Side-chain substitutions in a minibinder directed at a lipoprotein

The starting design is a helical minibinder of 90 residues that rests its third helix against a largely loop-built surface of the target, a lipoprotein.

Target sequence: MKHPLILLALGSTLALPALAESPKMMHGMAVDDHGMTLYTFDKDGKDTSTCAGPCADNWPPAVADSYDKASGDWGTITRSDGKKQWTHKGHPLYRWSMDKKPGDTNGEGFKGMWHTVKP

Starting binder sequence: SAERARDLIRRGREVAKTASPKTSKEMLKLVPQLEKLQKQLAAEAKKFAASKKGKAKIEAKMDAIEDKMDVVMIKMMDLLFDVQMNPGNQ

Predicted starting complex, target first:
């Protein structure tokens, strides 16, 4: 009884990593780990998001967990609010708040500045 | 959803107080349109909940109202985007 709980104290558990998986290409388009379409914003810079506040309410960032790591074309940046955001080839990624289900691309071409992502 | 519409109504009214006259005029046309559709959707939702028959027809009407709400909400988001990204311009 005296030892085991030390292991549980580690417990932590860690956390349980219900890891948010990285984005992926699905049928030639970037989607998040739930299959929802991801977009880039033309006013962003390399590894820099300019869509914050009200913009981010409309275009929620594709958030990465603290344990997520860059791999291949998928990178991460830290936003001004401290949250990590996925990037594709240095372009920060977002959801469109008006998309309702996997396969929706209702944000494509918004203001001529928001685009789905191709390989 | 109803939460998204309420949020846009609140944000639209706030923006209309301080935006250019052109943007304020356009937003003040859109806000009442969204409010009316939201009230219509709520009324149909009550009919759906109370209905023993004809739920499919009520649901189709709710879907049509939601489609109209989406059009108005996108126009409002377009204006809000312009205000945020061009604060010294309209």
């Amino acid at each position: 009884m005296k030892h085991p709980l030390i292991l549980l104290a580690l417990g932590s558990t860690l956390a349980l990593p219900a890891l948010a998986e990285s984005p992926k290409m699905m049928h030639g388009m970037a989607v998040d780990d739930h299959g929802m379409t991801l977009y880039t914003f033309d006013k962003d810079g390399k590894d820099t998001s300019t869509c914050a506040g009200p913009c981010a309410d409309n275009w929620p960032p594709a958030v990465a967990d603290s344990y997520d790591k860059a791999s291949g074309d998928w990178g991460t940046i830290t936003r001004s609010d401290g949250k990590k955001q996925w990037t594709h080839k240095g372009h920060p990624l977002y959801r469109w708040s008006m998309d309702k289900k996997p396969g929706d691309t209702n944000g494509e071409g918004f203001k001529g500045m928001w685009h789905t992502v191709k390989p | 959803s109803a939460e998204r519409a309420r949020d846009l109504i609140r944000r639209g009214r706030e923006v209309a107080k301080t935006a250019s006259p052109k943007t304020s005029k356009e937003m003040l046309k859109l806000v009442p349109q969204l409010e009316k559709l939201q009230k219509q959707l709520a009324a149909e939702a009550k009919k759906f909940a109370a209905s023993k028959k004809g739920k499919a027809k009520i649901e189709a009407k709710m879907d049509a109202i939601e489609d109209k709400m989406d059009v108005v909400m996108i126009k409002m988001m377009d204006l809000l985007f312009d205000v945020q990204m061009n604060p010294g311009n309209q």

Along helix 3, binder Asp70 and Met73 lie against target Met98, and binder Met77 meets target Asn58, Trp96 and Met98. Binder Phe81 sits among target Phe41, Phe110, Lys111, Met113 and Trp114, with binder Gln84 and Met85 further along. Binder Asp70 pairs with target Lys100, and binder Asp78 and Asp82 with target Lys111. From helix 1, binder Arg11 hydrogen-bonds to target Asn58. All structures and binding effects described here are computed, and only experiment could confirm them.

1. Here D82E is examined, and predicted binding is diminished relative to the starting design. Binder Asp82, in helix 3, forms a salt bridge with target Lys111. Glutamate keeps the charge but adds a methylene group, and the variant cannot be placed reliably on the target. The reach of the acid may therefore matter, although there are no new contacts to confirm this. Asp82 is retained.

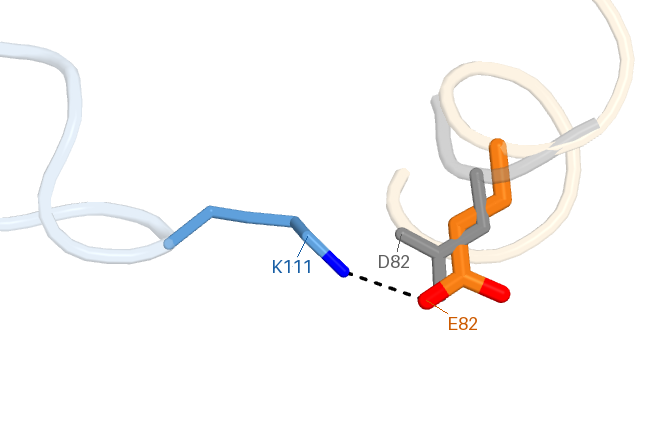
D82E beside target Lys111, with the old side chain in gray, the new one in orange and the target in blue. Only one of the repeated predictions is pictured each time, with dashes for its possible hydrogen bonds; only those that persist from model to model count as bonds in the text.

2. For Q84I, the computed consequence for complex formation is essentially no difference. Binder Gln84, late in helix 3, hydrogen-bonds to the backbone of target Ala52 and Cys55 and rests against Pro54 and Cys55. Isoleucine keeps the packing but gives up the hydrogen bonds, while binder Arg11 gains one to the backbone of target Pro54. These changes may offset each other. The starting design remains the current lead.

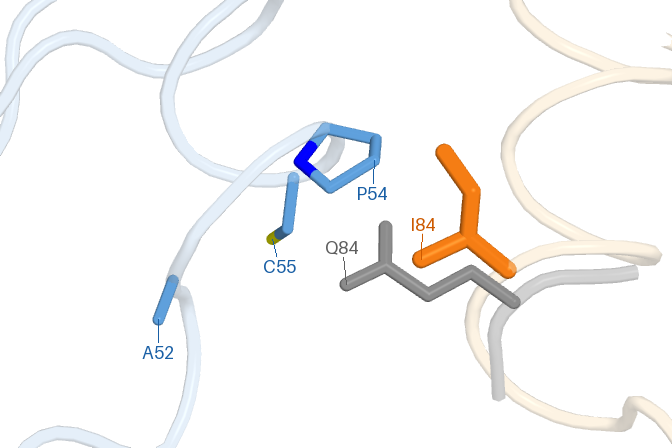
Q84I with target Ala52, Pro54 and Cys55.

3. D70S pushes predicted binding downward. Binder Asp70 lies against target Met98 and forms a salt bridge with Lys100. Serine is shorter and uncharged, so loss of the ion pair is a plausible cause, though the modelled placement of this variant is too uncertain to show it. The substitution is not kept.

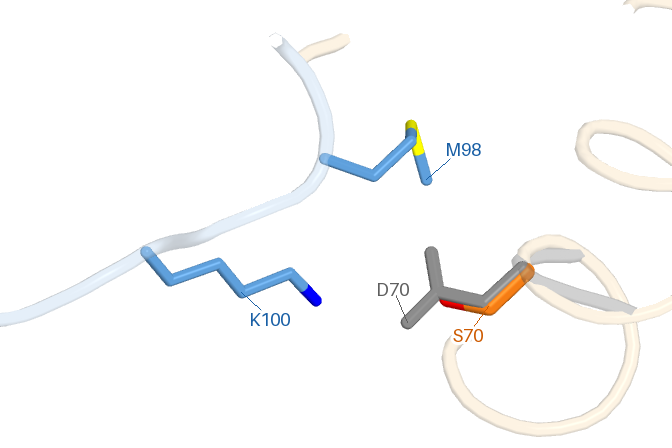
D70S, with the variant laid onto the earlier design's pose, near target Met98 and Lys100.

4. For the binder carrying F81E, modelled association is disfavored relative to the current lead. Binder Phe81 occupies the largely nonpolar patch formed by target Phe41, Phe110, Met113, Trp114 and the Lys111 side chain. No dependable arrangement emerges with glutamate, which would presumably have to shed water from its charge to enter these surroundings. Phe81 stays.

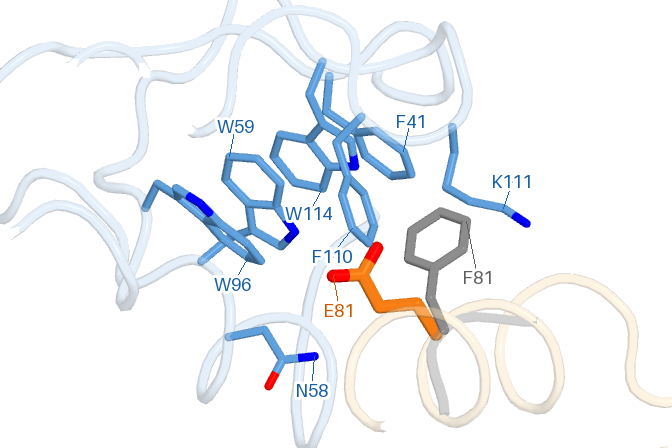
F81E, superimposed on the earlier design's pose, among target Phe41, Trp96, Phe110, Lys111 and Trp114.

5. The next variant carries M85L, which is expected to diminish binding. Binder Met85, toward the end of helix 3, touches target Phe41, whereas the leucine variant has no well-defined position on the target. Both residues are hydrophobic, so the shorter, branched shape of leucine may be responsible. The current lead is unchanged.

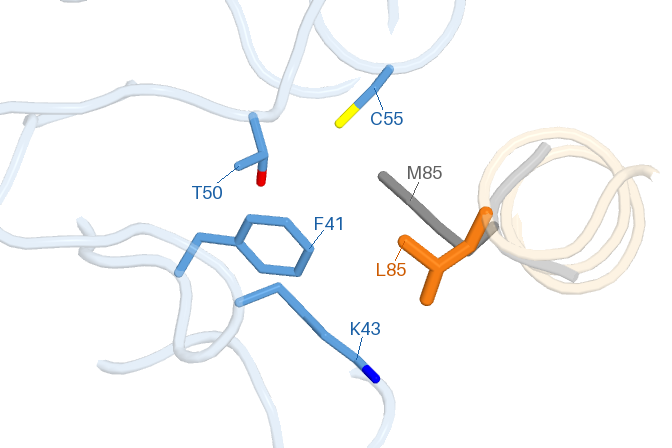
M85L with target Phe41, Lys43, Thr50 and Cys55.

6. For D78S, the predicted consequence for complex formation is a large gain. Binder Asp78, in helix 3, lies against target Lys111 and forms a salt bridge with it, whereas serine makes a hydrogen bond to the same lysine. Elsewhere, binder Arg11 gains a hydrogen bond to the backbone of target Pro54, and binder Ile74 comes into contact with target Met98. A small, neutral side chain may let the binder settle more closely, and the lost charge may be dispensable because binder Asp82 also pairs with Lys111. This variant becomes the current lead.

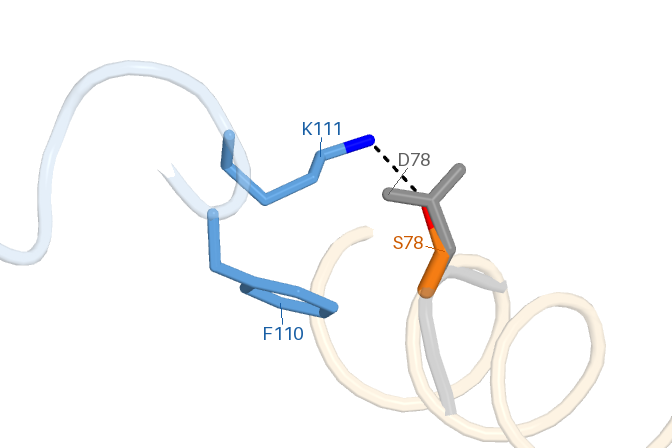
D78S with target Phe110 and Lys111.

7. I74Y moves computed binding in neither direction to any clear degree. Binder Ile74, in helix 3, touches target Met98, while tyrosine reaches Trp96 and Phe110 instead, and binder Met77 also gains contact with target Phe110. One set of nonpolar contacts appears to be traded for another of similar worth. Ile74 is retained.

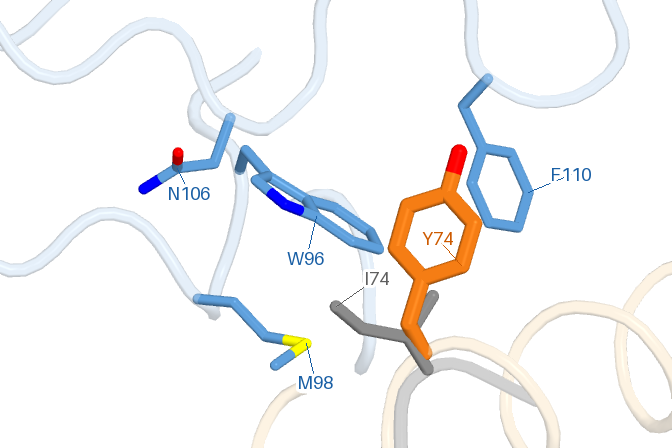
I74Y with target Trp96, Met98, Asn106 and Phe110.

8. For the binder carrying M77N, predicted association is on par with the current lead. Binder Met77 lies across target Asn58, Trp96 and Met98, whereas asparagine touches Pro54 and Asn58 and hydrogen-bonds to the latter. The binder shifts, so that its Ile74 meets target Asn58 and Trp96 and makes a backbone hydrogen bond to Asn58. In exchange, binder Arg11 loses its hydrogen bonds to target Pro54 and Asn58, and binder Phe81 leaves target Phe110. Gains and losses seem to balance, and the substitution is not carried forward.

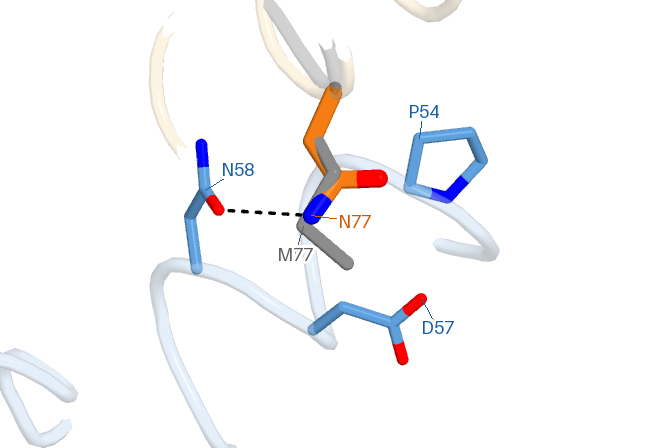
M77N, with the old binder laid onto the new pose, near target Pro54, Asp57 and Asn58.

9. Here M77F is examined, and modelled binding is diminished by it. Phenylalanine touches the same target residues as methionine, namely Asn58, Trp96 and Met98, so the contacts do not explain the loss. A rigid ring may simply fit this space less comfortably than the slimmer methionine or the smaller asparagine. Met77 stays in the binder.

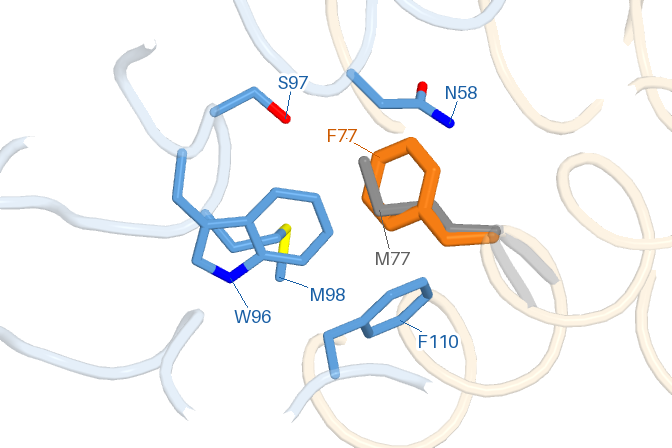
M77F, with the old binder superimposed on the new pose, beside target Asn58, Trp96, Ser97, Met98 and Phe110.

10. With R4L, the computed effect on complex formation is a gain. In the current lead, binder Arg4 in helix 1 rests against target Ser97. Leucine keeps that contact and adds target Met98, while the backbone of binder Met85 gains a hydrogen bond to target Lys43. A nonpolar side chain probably suits Met98, extending the cover that helix 3 already gives it. The current lead now carries R4L and D78S.

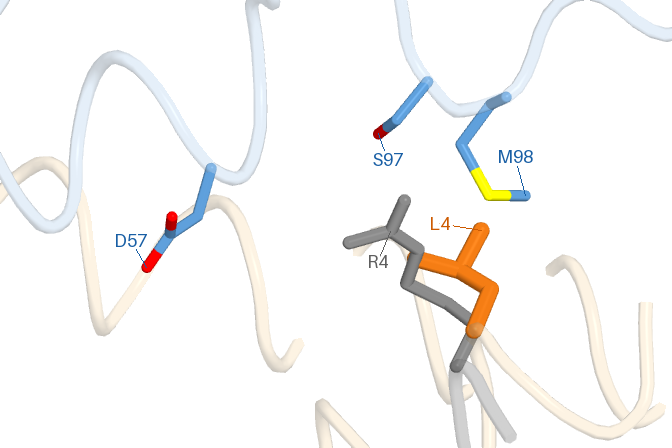
R4L with target Asp57, Ser97 and Met98.

11. S78Q pushes predicted binding sharply downward. The hydrogen bond from binder Ser78 to target Lys111 is lost, and glutamine lies against Phe110 and Lys111 instead. Since neutral glutamine and charged aspartate both fare much worse than serine, small size seems to matter here beyond the removal of charge. Ser78 is retained.

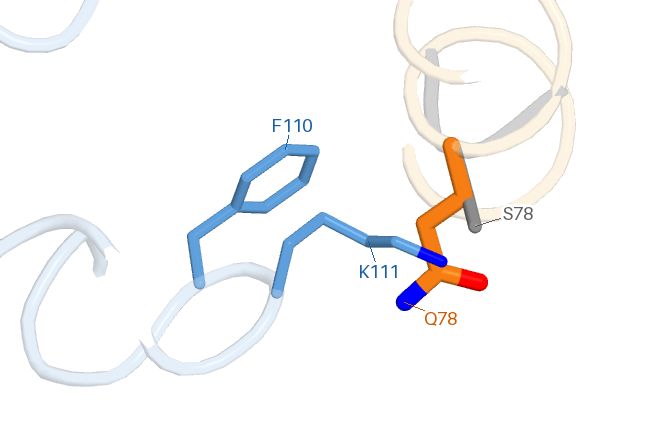
S78Q, with the old binder laid onto the new pose, beside target Phe110 and Lys111.

12. For the binder carrying F81Q, modelled association is strongly disfavored relative to the current lead. Binder Phe81 at this stage contacts target Phe41, Phe110, Lys111 and Met113, and the glutamine variant yields no trustworthy placement. Taken with F81E, this suggests that a polar side chain suits the patch poorly whether or not it is charged. The variant is set aside.

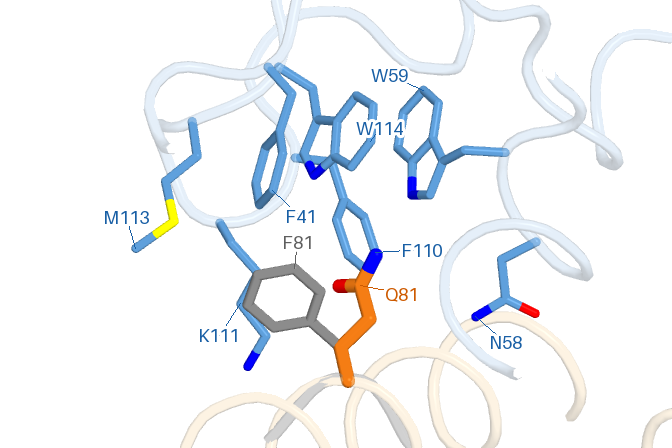
F81Q, laid onto the earlier design's pose, among target Phe41, Phe110, Lys111, Met113 and Trp114.

13. F81M is examined next, and predicted binding is greatly diminished. Methionine touches target Cys55 and Trp114 in place of Phe41, Phe110, Lys111 and Met113, and the backbone hydrogen bond between binder Met85 and target Lys43 disappears. Hydrophobicity alone thus appears insufficient, and the broad, flat ring is probably what allows binder Phe81 to span the patch. Phenylalanine is kept.

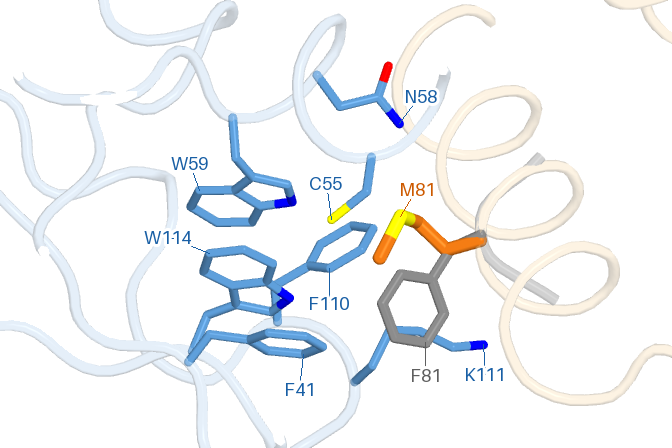
F81M among target Phe41, Cys55, Phe110, Lys111 and Trp114.

14. For Q84L, the expected consequence for complex formation is a large loss. Leucine still rests against target Pro54 and Cys55, but lacks the hydrogen bonds that binder Gln84 makes to the backbone of target Ala52 and Cys55. The bond between binder Met85 and target Lys43 is also lost. Isoleucine gave up the same glutamine bonds without evident cost in the starting design, so side-chain shape or the changed background probably contributes. Gln84 stays.

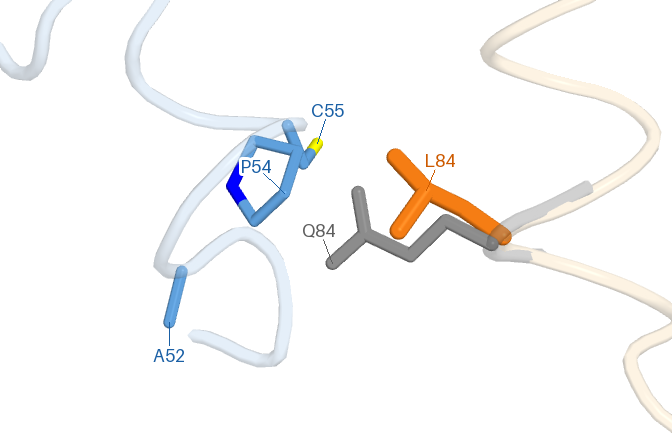
Q84L with target Ala52, Pro54 and Cys55.

15. D70S, now made in the lead carrying R4L and D78S, again pushes computed binding downward. Serine only grazes target Met98 and Lys100, where binder Asp70 provides packing and a salt bridge. The same result in two backgrounds supports the inference that these interactions are useful. Asp70 is retained.

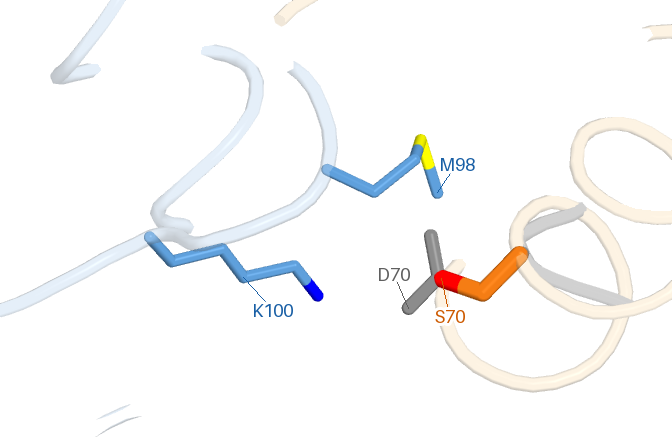
D70S, with the old binder superimposed on the new pose, near target Met98 and Lys100.

16. For the binder carrying M85F, predicted association is favored over the current lead. Binder Met85 touches target Phe41 and hydrogen-bonds through its backbone to Lys43. Phenylalanine lacks that bond but lies against Phe41, Lys43 and Cys55. The ring seems to cover more of this surface, which the smaller leucine may have been unable to do. The substitution is carried forward.

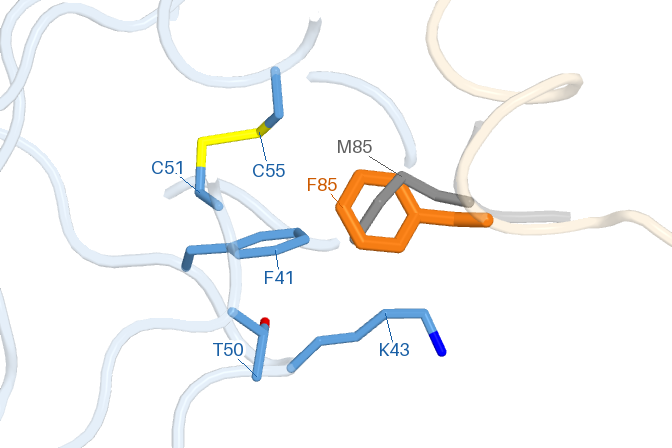
M85F with target Phe41, Lys43, Thr50, Cys51 and Cys55.

The best design overall combines R4L, D78S and M85F. It is predicted to bind far better than the starting design, and its interface is modelled with confidence.

Final binder sequence: SAELARDLIRRGREVAKTASPKTSKEMLKLVPQLEKLQKQLAAEAKKFAASKKGKAKIEAKMDAIEDKMDVVMIKMMSLLFDVQFNPGNQ

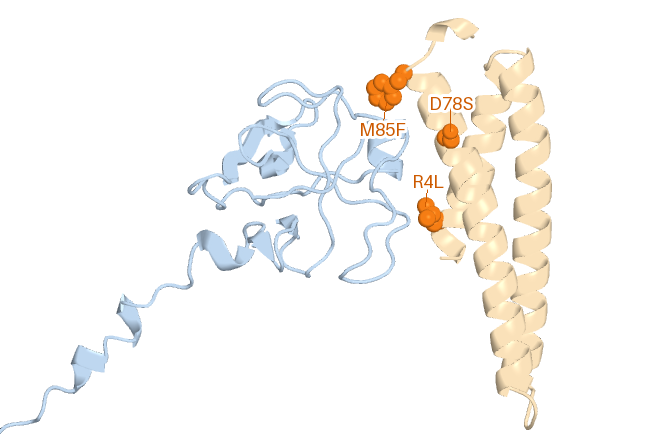
The final complex, with the target in pale blue, the binder in pale orange and the side chains changed by R4L, D78S and M85F as orange spheres.

The predictions favor a binder whose third helix presents aromatic rings at positions 81 and 85 to the region around target Phe41. They favor a small hydrogen-bonding residue at binder position 78, and aspartates at 70 and 82 to pair with target Lys100 and Lys111. Target Met98 is covered by nonpolar binder side chains, with leucine preferred to arginine at position 4, and binder Gln84 supplies hydrogen bonds to the target backbone. Binder positions 74 and 77 allow some latitude, accepting tyrosine and asparagine respectively without benefit. The predictions argue against polar residues or methionine at 81, aspartate or glutamine at 78, phenylalanine at 77, leucine at 84 or 85, serine at 70 and the longer acid at 82.